Mutations at the interface of an antibody Fv with a DUF3718 protein

The site on this DUF3718 domain-containing protein from Gammaproteobacteria posed a mixed chemical problem. A strand exposed backbone groups that needed hydrogen-bond partners, while the helices around it placed nonpolar side chains among charged ones. All structures described here, and every gain, loss or unchanged result, were estimated by computation rather than measured.

Target sequence: MKKTLLLASLIAASVTFAPVTKADNISLRICEYVAANDKNRLRSFMKQNKLKIRTLFGSIECNGQNLLVFAASNSALETGEFIIGKVPSKEVAKHIAEIGKYSKHLEEEAKERVK

Starting Fv sequences: VH: EVQLVESGGGLVQPGGSLRLSCAASGFTFPKPYMNWVRQAPGKGLEWVGEIKSEADSYTTHYAESVKGRFTISRDDSKNSLYLQMNSLKTEDTAVYYCARLDRRIAIDKNGQVEMPPWGQGTTVTVSS VL: DIVMTQTPLSLSVTPGQPASISCKSSQSLLKAGYFTYLNWVLQKPGQSPQRLIYEASNRDSGVPDRFSGSGSGTDFTLKISRVEAEDVGVYYCMQTLDLPTFGQGTKLEIK

The two are predicted to dock like this:
Amino acid sequence: MKKTLLLASLIAASVTFAPVTKADNISLRICEYVAANDKNRLRSFMKQNKLKIRTLFGSIECNGQNLLVFAASNSALETGEFIIGKVPSKEVAKHIAEIGKYSKHLEEEAKERVK
Amino acid sequence: EVQLVESGGGLVQPGGSLRLSCAASGFTFPKPYMNWVRQAPGKGLEWVGEIKSEADSYTTHYAESVKGRFTISRDDSKNSLYLQMNSLKTEDTAVYYCARLDRRIAIDKNGQVEMPPWGQGTTVTVSS
Amino acid sequence: DIVMTQTPLSLSVTPGQPASISCKSSQSLLKAGYFTYLNWVLQKPGQSPQRLIYEASNRDSGVPDRFSGSGSGTDFTLKISRVEAEDVGVYYCMQTLDLPTFGQGTKLEIK
Repeated sequence: MKKTLLLASLIAASVTFAPVTKADNISLRICEYVAANDKNRLRSFMKQNKLKIRTLFGSIECNGQNLLVFAASNSALETGEFIIGKVPSKEVAKHIAEIGKYSKHLEEEAKERVK
Repeated sequence: EVQLVESGGGLVQPGGSLRLSCAASGFTFPKPYMNWVRQAPGKGLEWVGEIKSEADSYTTHYAESVKGRFTISRDDSKNSLYLQMNSLKTEDTAVYYCARLDRRIAIDKNGQVEMPPWGQGTTVTVSS
Repeated sequence: DIVMTQTPLSLSVTPGQPASISCKSSQSLLKAGYFTYLNWVLQKPGQSPQRLIYEASNRDSGVPDRFSGSGSGTDFTLKISRVEAEDVGVYYCMQTLDLPTFGQGTKLEIK
């Protein structure tokens, strides 16, 4: 990630990483923990910031995907199952087909969720 | 490159009809809700309506000023958004924009917040 | 519908001087104690609108740090610490908590 330091003709000035902002931190961390399949960090981070999966699902998208599909596309079975269990079943139902494009396991979990 | 390009504007008489198109490229068009926003000459932005994704059964919502006269549709296979305008009135004269007015924070492939696109606008003039 | 009210509707500013624009919503835009569905949009002369600020205070990529957004709940402010000629245009607040609605717009001109 920091290789850009070496290309610069002059870099002293600005490695232009945007300053970390509150929204950037939360949204980026959530996407990172889901993709890494790190359920424990996801849970701890949510608890620390008083966030619910239902709120996160309605508030952020990762790589153009909602958190259910994003977990599936990253084969993130533990965070994917966690999200499936917390998103309202009516909402999960809307995404089963797309989840199944990436993960049969999470597709089956989603089908069980909505029964 | 993320782009939205409107077309189909023109001059039309009161009571007439017009169909606007919006061609999208550079993002996954079928996922987001899509919107039409208009701007009458010398006035501010006015939301016209939205169409949801396939996951939400393409449900539409409209501003009261156009409800019953305007119909939004989309063709996800062509990455296209449409606005059918019927029973046009002089107060419908405006520049019409298609836009992705994100209701969620969209994080791109590089971990950056994605800027929601607006089209360049197409002008509709309703005049006798 | 959530009504968005902007003040002032017009500003004339000498280059290098600050500007401040207020936006009030008819109901809270805060969800779950964290996410605030307030955006600031700029339409430069002859151009399409473009978002500047999301979540009340976060600058989009490429937006200069002289722009800052603040506020929560129903009261929001956009500040420009030192106005430059390129900042002219009409500024709108817009909410996306529900069906999108815009403020009336604030026209910023150089004096």

Residues were numbered sequentially along each chain, without an antibody numbering scheme. Binder residues are marked heavy or light, and all others belong to the target.

In the starting model, CDR-H3 ran along the target strand. Heavy Ile105 paired its backbone with those of Ser59 and Glu61, and heavy Ile107 did so with Glu61 and Asn63. Salt bridges joined heavy Arg104 to Glu61, heavy Lys31 to Glu98 and heavy Asp56 to Lys94. In CDR-L1, light Phe35 rested against Thr55, Leu56, Ser59 and Ile60. Each design was made from, and compared with, the best one so far, called the baseline.

Heavy A106V, in CDR-H3, ranked better than the start. The alanine had only grazed Glu61, whereas the valine sat against it, and heavy Val113 gained contact with Asp24. Valine offers more surface and favors an extended backbone, either of which may have helped between two strand-pairing residues. This design became the baseline.

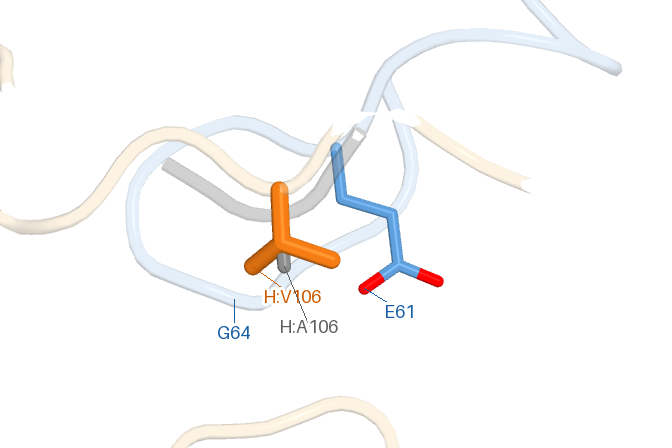
Heavy A106V is shown near Glu61 and Gly64, with the old side chain gray, the new one orange and target residues blue. Dashes in these pictures mark polar contacts in a single prediction; only those that persist from model to model count as bonds in the text.

Heavy I105V with light A32L ranked far worse and was discarded. Heavy Ile105 had paired with the target strand, and light Ala32 in CDR-L1 had touched Thr55. The variant could not be placed reliably, so its contacts could not show whether the shorter heavy side chain or the bulkier light one was responsible.

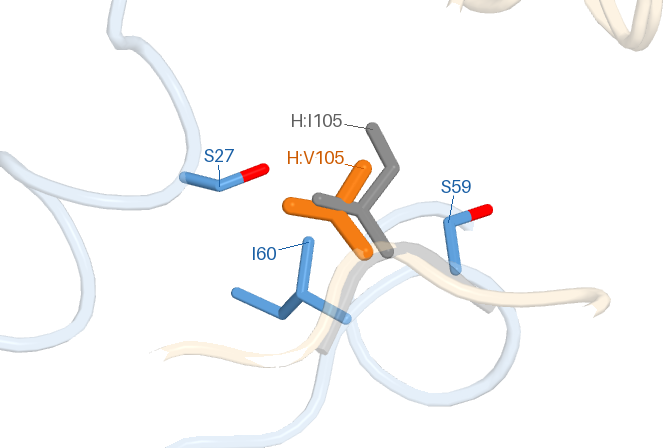
Heavy I105V is shown with target Ser27, Ser59 and Ile60.

The CDR-H3 pair heavy K109L and N110S was superior by the score. The lysine had only brushed Leu6 and Asn63, and the asparagine had lacked a stable partner. In a shifted pose, heavy Leu109 lay against Cys31 and Glu32, and both new residues hydrogen-bonded to Asn63 through their backbones, although light Tyr37 lost its bond to Ser59. Leucine plausibly suited the partly nonpolar surface, but neither mutation was tested alone. Both were carried forward.

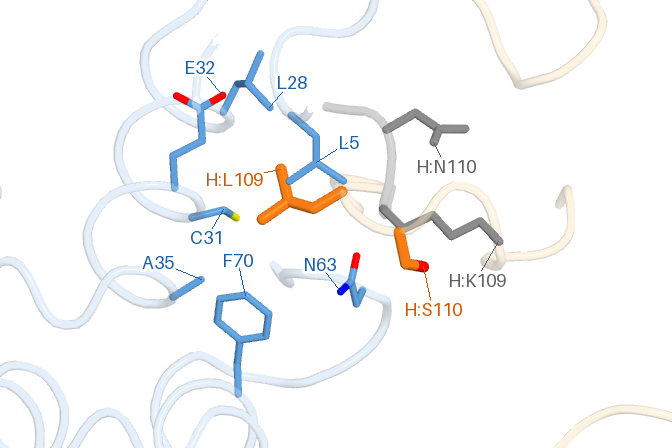
Heavy K109L and N110S are shown with target Leu28, Cys31, Glu32, Asn63 and Phe70.

Combining heavy I105V with light F35H gave a far worse ranking, and the baseline stood. Light Phe35 had covered Ile26, Leu56, Ser59 and Ile60, a largely nonpolar patch that may suit the more polar histidine poorly. No dependable complex emerged, however, and the change at the strand-pairing isoleucine could also have contributed.

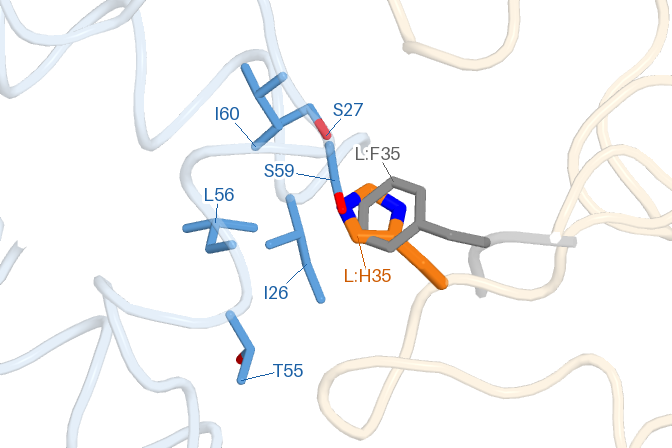
Light F35H is shown with target Ile26, Leu56, Ser59 and Ile60.

Light S61T, in CDR-L2, left the ranking about the same. Neither serine nor threonine made lasting contact with the target, consistent with a conservative change outside the interface. It was not retained.

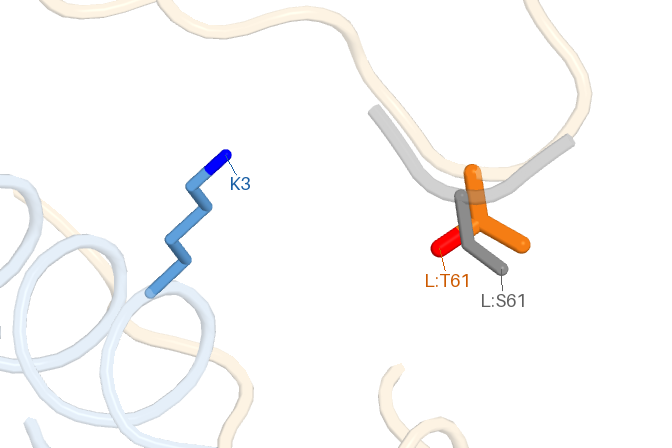
Light S61T is shown with target Lys3.

Heavy S110R with light F35Y was far inferior by the score. The arginine leaned on Asn63 but lacked the serine's backbone hydrogen bond. The tyrosine bonded to Ser27 and stayed on Leu56 and Ser59, while giving up Ile26 and Ile60 as the pose moved. The new polar contact may have been a poor exchange for nonpolar packing, though the two mutations were not separated. Neither was kept.

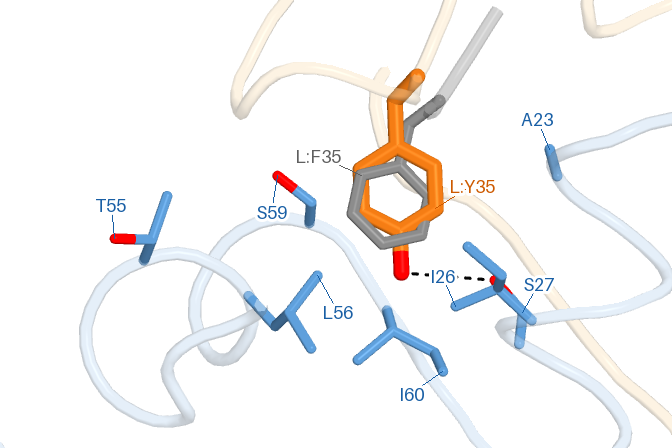
Light F35Y is shown with target Ile26, Ser27, Leu56, Ser59 and Ile60.

Heavy S110L alone ranked far worse and was also dropped. The serine had bonded to Asn63, whereas the leucine variant had no well-defined placement. Because that bond came from the backbone, the contacts did not directly explain the loss. A bulky nonpolar side chain may have disturbed the shape of the loop.

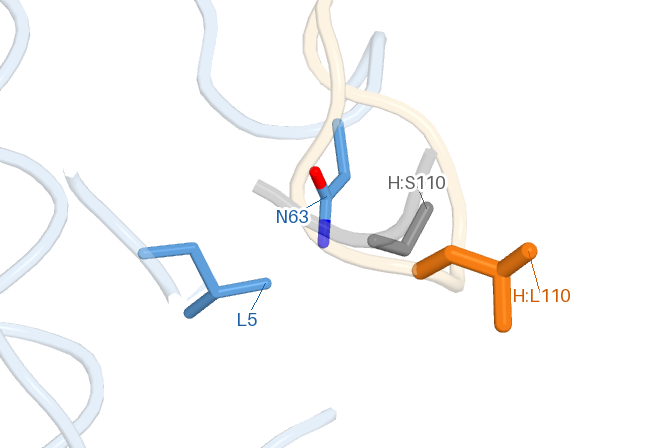
Heavy S110L, laid onto the baseline pose, is shown with target Leu5 and Asn63.

A design carrying heavy I105V and I107L ranked far below the baseline and did not replace it. Both isoleucines had paired with the target strand, and heavy Ile107 had also met Ser27, Leu28 and Cys31. The new complex was too uncertain to interpret. Leucine lacks isoleucine's branch next to the backbone, so weaker strand preference was one possible cause.

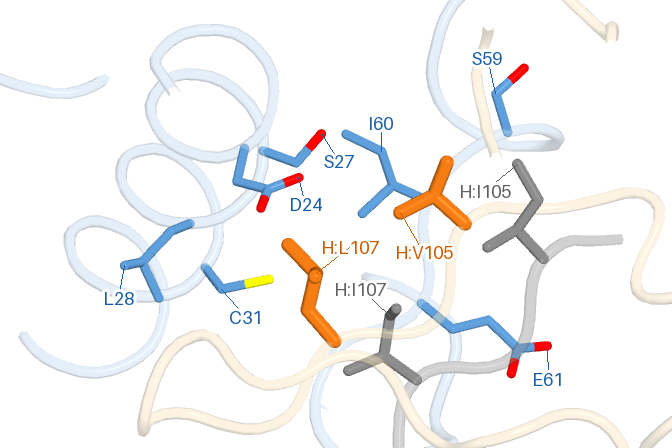
Heavy I107L and I105V are shown with target Ser27, Leu28, Cys31, Ser59 and Glu61.

Heavy I107W with S110Q was far inferior by the score and was set aside. Both original residues had hydrogen-bonded to Asn63, and enlarging them left no trustworthy model of the complex. Tryptophan may have crowded the surface around Leu28 and Cys31, but the glutamine could also have been at fault.

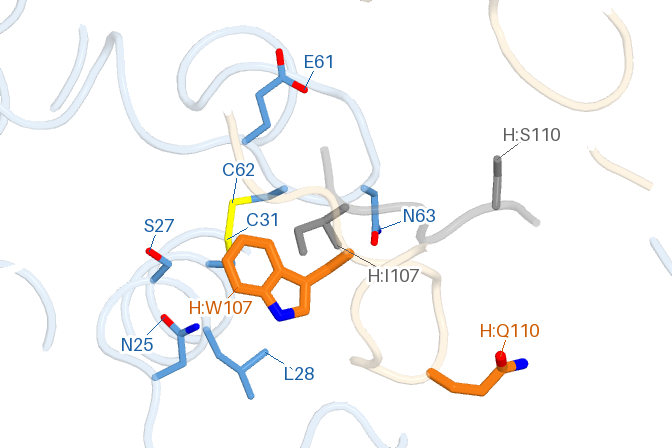
Heavy I107W and S110Q are shown with target Ser27, Leu28, Cys31 and Asn63.

Heavy A55S with light Y34V ranked better. In CDR-H2, where the alanine had made no persistent contact, heavy Ser55 formed a backbone hydrogen bond to Lys94. In CDR-L1, light Val34 kept the tyrosine's contacts with Ile26 and Leu51 but shed those with Lys22 and Asn49, including a hydrogen bond. Light Lys31 also settled against Ser59. A compact nonpolar residue thus seemed sufficient at light position 34, although the gain could not be assigned to either mutation. Both entered the baseline.

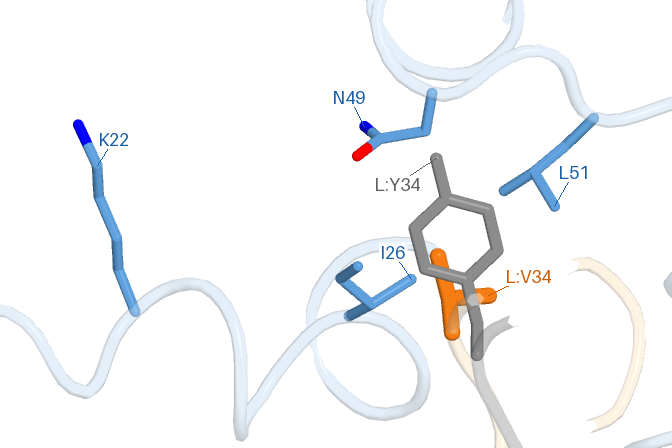
Light Y34V is shown with target Lys22, Ile26, Asn49 and Leu51.

With heavy I107Y and light A32G, the design ranked far worse, and neither was adopted. No reliable pose was obtained. Light Ala32 had only skimmed Leu51 and Thr55, while heavy Ile107 had engaged both strand and helix. Poor accommodation of the aromatic ring was therefore a reasonable inference, although glycine might also have loosened CDR-L1.

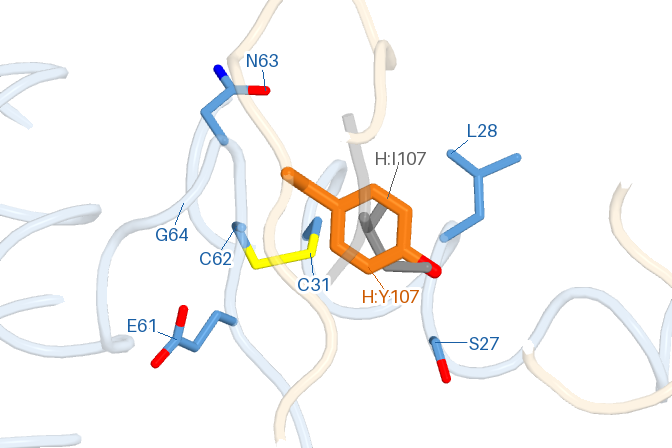
Heavy I107Y, laid onto the baseline pose, is shown with target Ser27, Leu28, Cys31, Glu61 and Asn63.

The CDR-L1 mutations light K31N and F35S were together far inferior by the score. The lysine had hydrogen-bonded to Ser59 and the Gly58 backbone, whereas the asparagine scarcely reached Ser59. The serine retained only glancing contact with the patch that phenylalanine had covered. The pose shifted, and the salt bridges to Glu98 and Lys94 broke, suggesting that this loop helped to position the heavy chain as well. The baseline was unchanged.

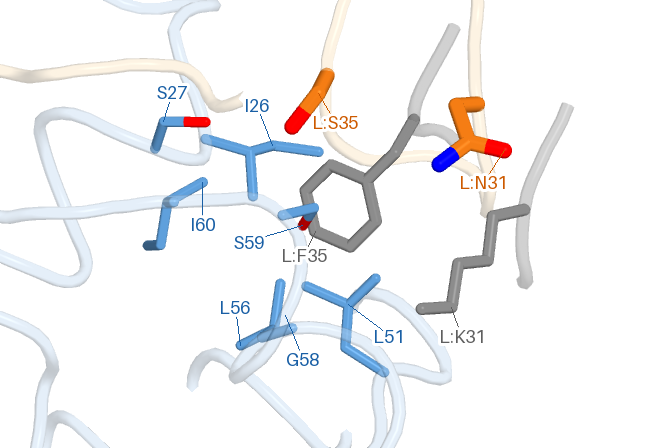
Light F35S and K31N are shown with target Ile26, Leu56, Gly58, Ser59 and Ile60.

Light F35I by itself ranked far worse and was rejected. Isoleucine still met Leu56 and Ile60 but no longer Ile26, Ser27 or Ser59. As the pose moved, heavy Ser55 lost its bond to Lys94, and heavy Arg104 left Ile60 and bonded to the backbone of Gly58 instead of Phe57. Nonpolar character alone appeared insufficient here. The result pointed to a need for phenylalanine's broad, flat ring, and the earlier histidine and tyrosine designs were consistent with a preference for a ring without polar groups.

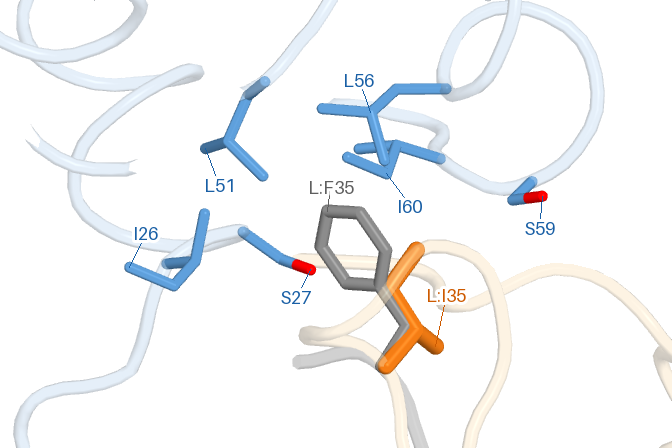
Light F35I is shown with target Ile26, Ser27, Leu56, Ser59 and Ile60.

Heavy I105V with S110N, which restored the starting asparagine, ranked far worse and was not kept. The replaced residues had made backbone bonds to Ser59, Glu61 and Asn63, but the variant's placement was too doubtful to reveal what became of them. Every design containing heavy I105V had fared badly, which cast suspicion on that mutation without isolating it.

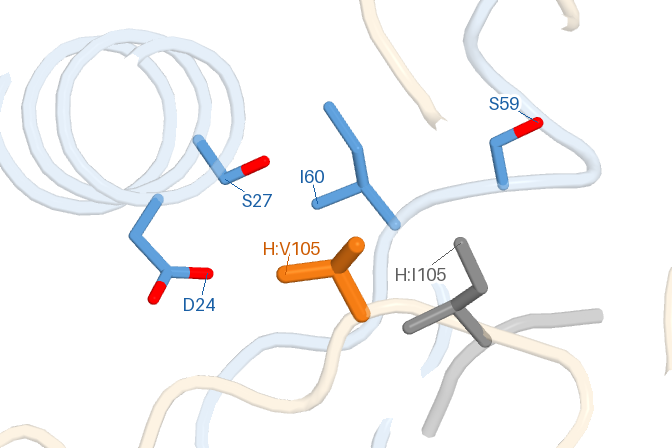
Heavy I105V is shown with target Asp24, Ser27, Ser59 and Ile60.

Heavy P32R with light Y37H was superior by the score. In CDR-H1, the proline had made no regular contact, whereas the arginine formed a salt bridge with Glu61 alongside heavy Arg104. In CDR-L1, light Tyr37 had bonded to the Ser59 backbone in the baseline, and the histidine found no lasting partner. The pose shifted, bringing heavy Ile105 onto Ala23 and heavy Leu109 onto Phe70, while heavy Ser55 released Lys94 and heavy Ile107 left Cys31. The added charge pairing may have outweighed these losses, though its effect was not isolated. Both mutations were carried forward.

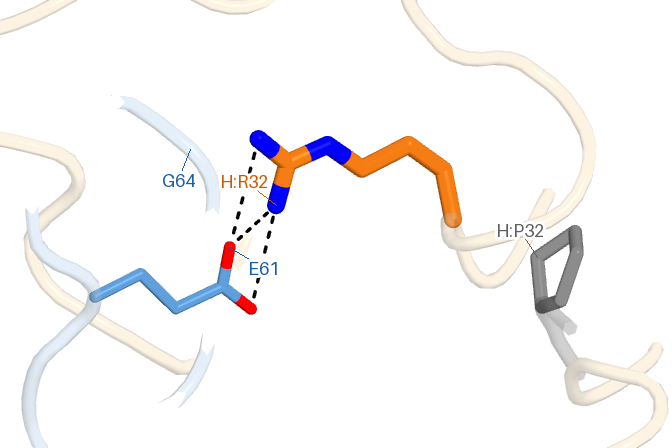
Heavy P32R is shown with target Glu61 and Gly64.

Heavy L109Q with V113K, both in CDR-H3, ranked far worse, leaving the baseline in place. The leucine had contacted Cys31, Glu32 and Phe70 and bonded to Asn63, but the glutamine only brushed Lys3, Leu5 and Leu6. Heavy position 113 stayed at the margin of Asp24. The binder moved, and heavy Lys31 and Arg32 lost their salt bridges. Removal of a nonpolar anchor was a plausible cause, though the added charge could not be excluded.

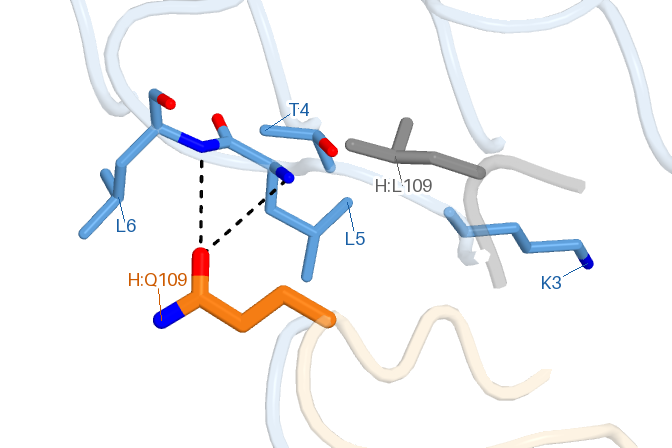
Heavy L109Q is shown with target Lys3, Thr4, Leu5 and Leu6, with the old binder laid onto the new pose.

The best design overall carried heavy P32R, A55S, A106V, K109L and N110S with light Y34V and Y37H. It ranked far better than the start, and its interface was predicted with confidence.

Final Fv sequences: VH: EVQLVESGGGLVQPGGSLRLSCAASGFTFPKRYMNWVRQAPGKGLEWVGEIKSESDSYTTHYAESVKGRFTISRDDSKNSLYLQMNSLKTEDTAVYYCARLDRRIVIDLSGQVEMPPWGQGTTVTVSS VL: DIVMTQTPLSLSVTPGQPASISCKSSQSLLKAGVFTHLNWVLQKPGQSPQRLIYEASNRDSGVPDRFSGSGSGTDFTLKISRVEAEDVGVYYCMQTLDLPTFGQGTKLEIK

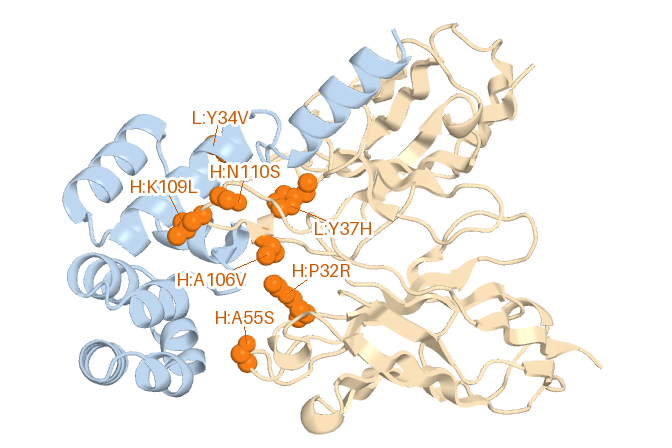
The final complex is shown with the target pale blue, the binder pale orange and side chains that differ from the start as orange spheres.

Overall, the predictions favored a CDR-H3 paired with the target backbone from Ser59 to Asn63, with β-branched residues at heavy Ile105, Val106 and Ile107, nonpolar heavy Leu109 against Cys31 and Phe70, and small heavy Ser110. The preferred charges were heavy Arg32 and Arg104 at Glu61, heavy Lys31 at Glu98 and heavy Asp56 at Lys94, although that aspartate remained near the like-charged Glu91. On the other chain, the predictions favored light Phe35 over Leu56 and Ile60 and accepted compact light Val34, while light Tyr54 and Asn58 supplied hydrogen bonds to Asp24. The clearest substitutions to avoid were light F35I and heavy S110L, each tested alone. Paired mutations also argued, less directly, against shortening heavy Ile105, reshaping or enlarging heavy Ile107, and putting polar groups in place of heavy Leu109 or light Phe35.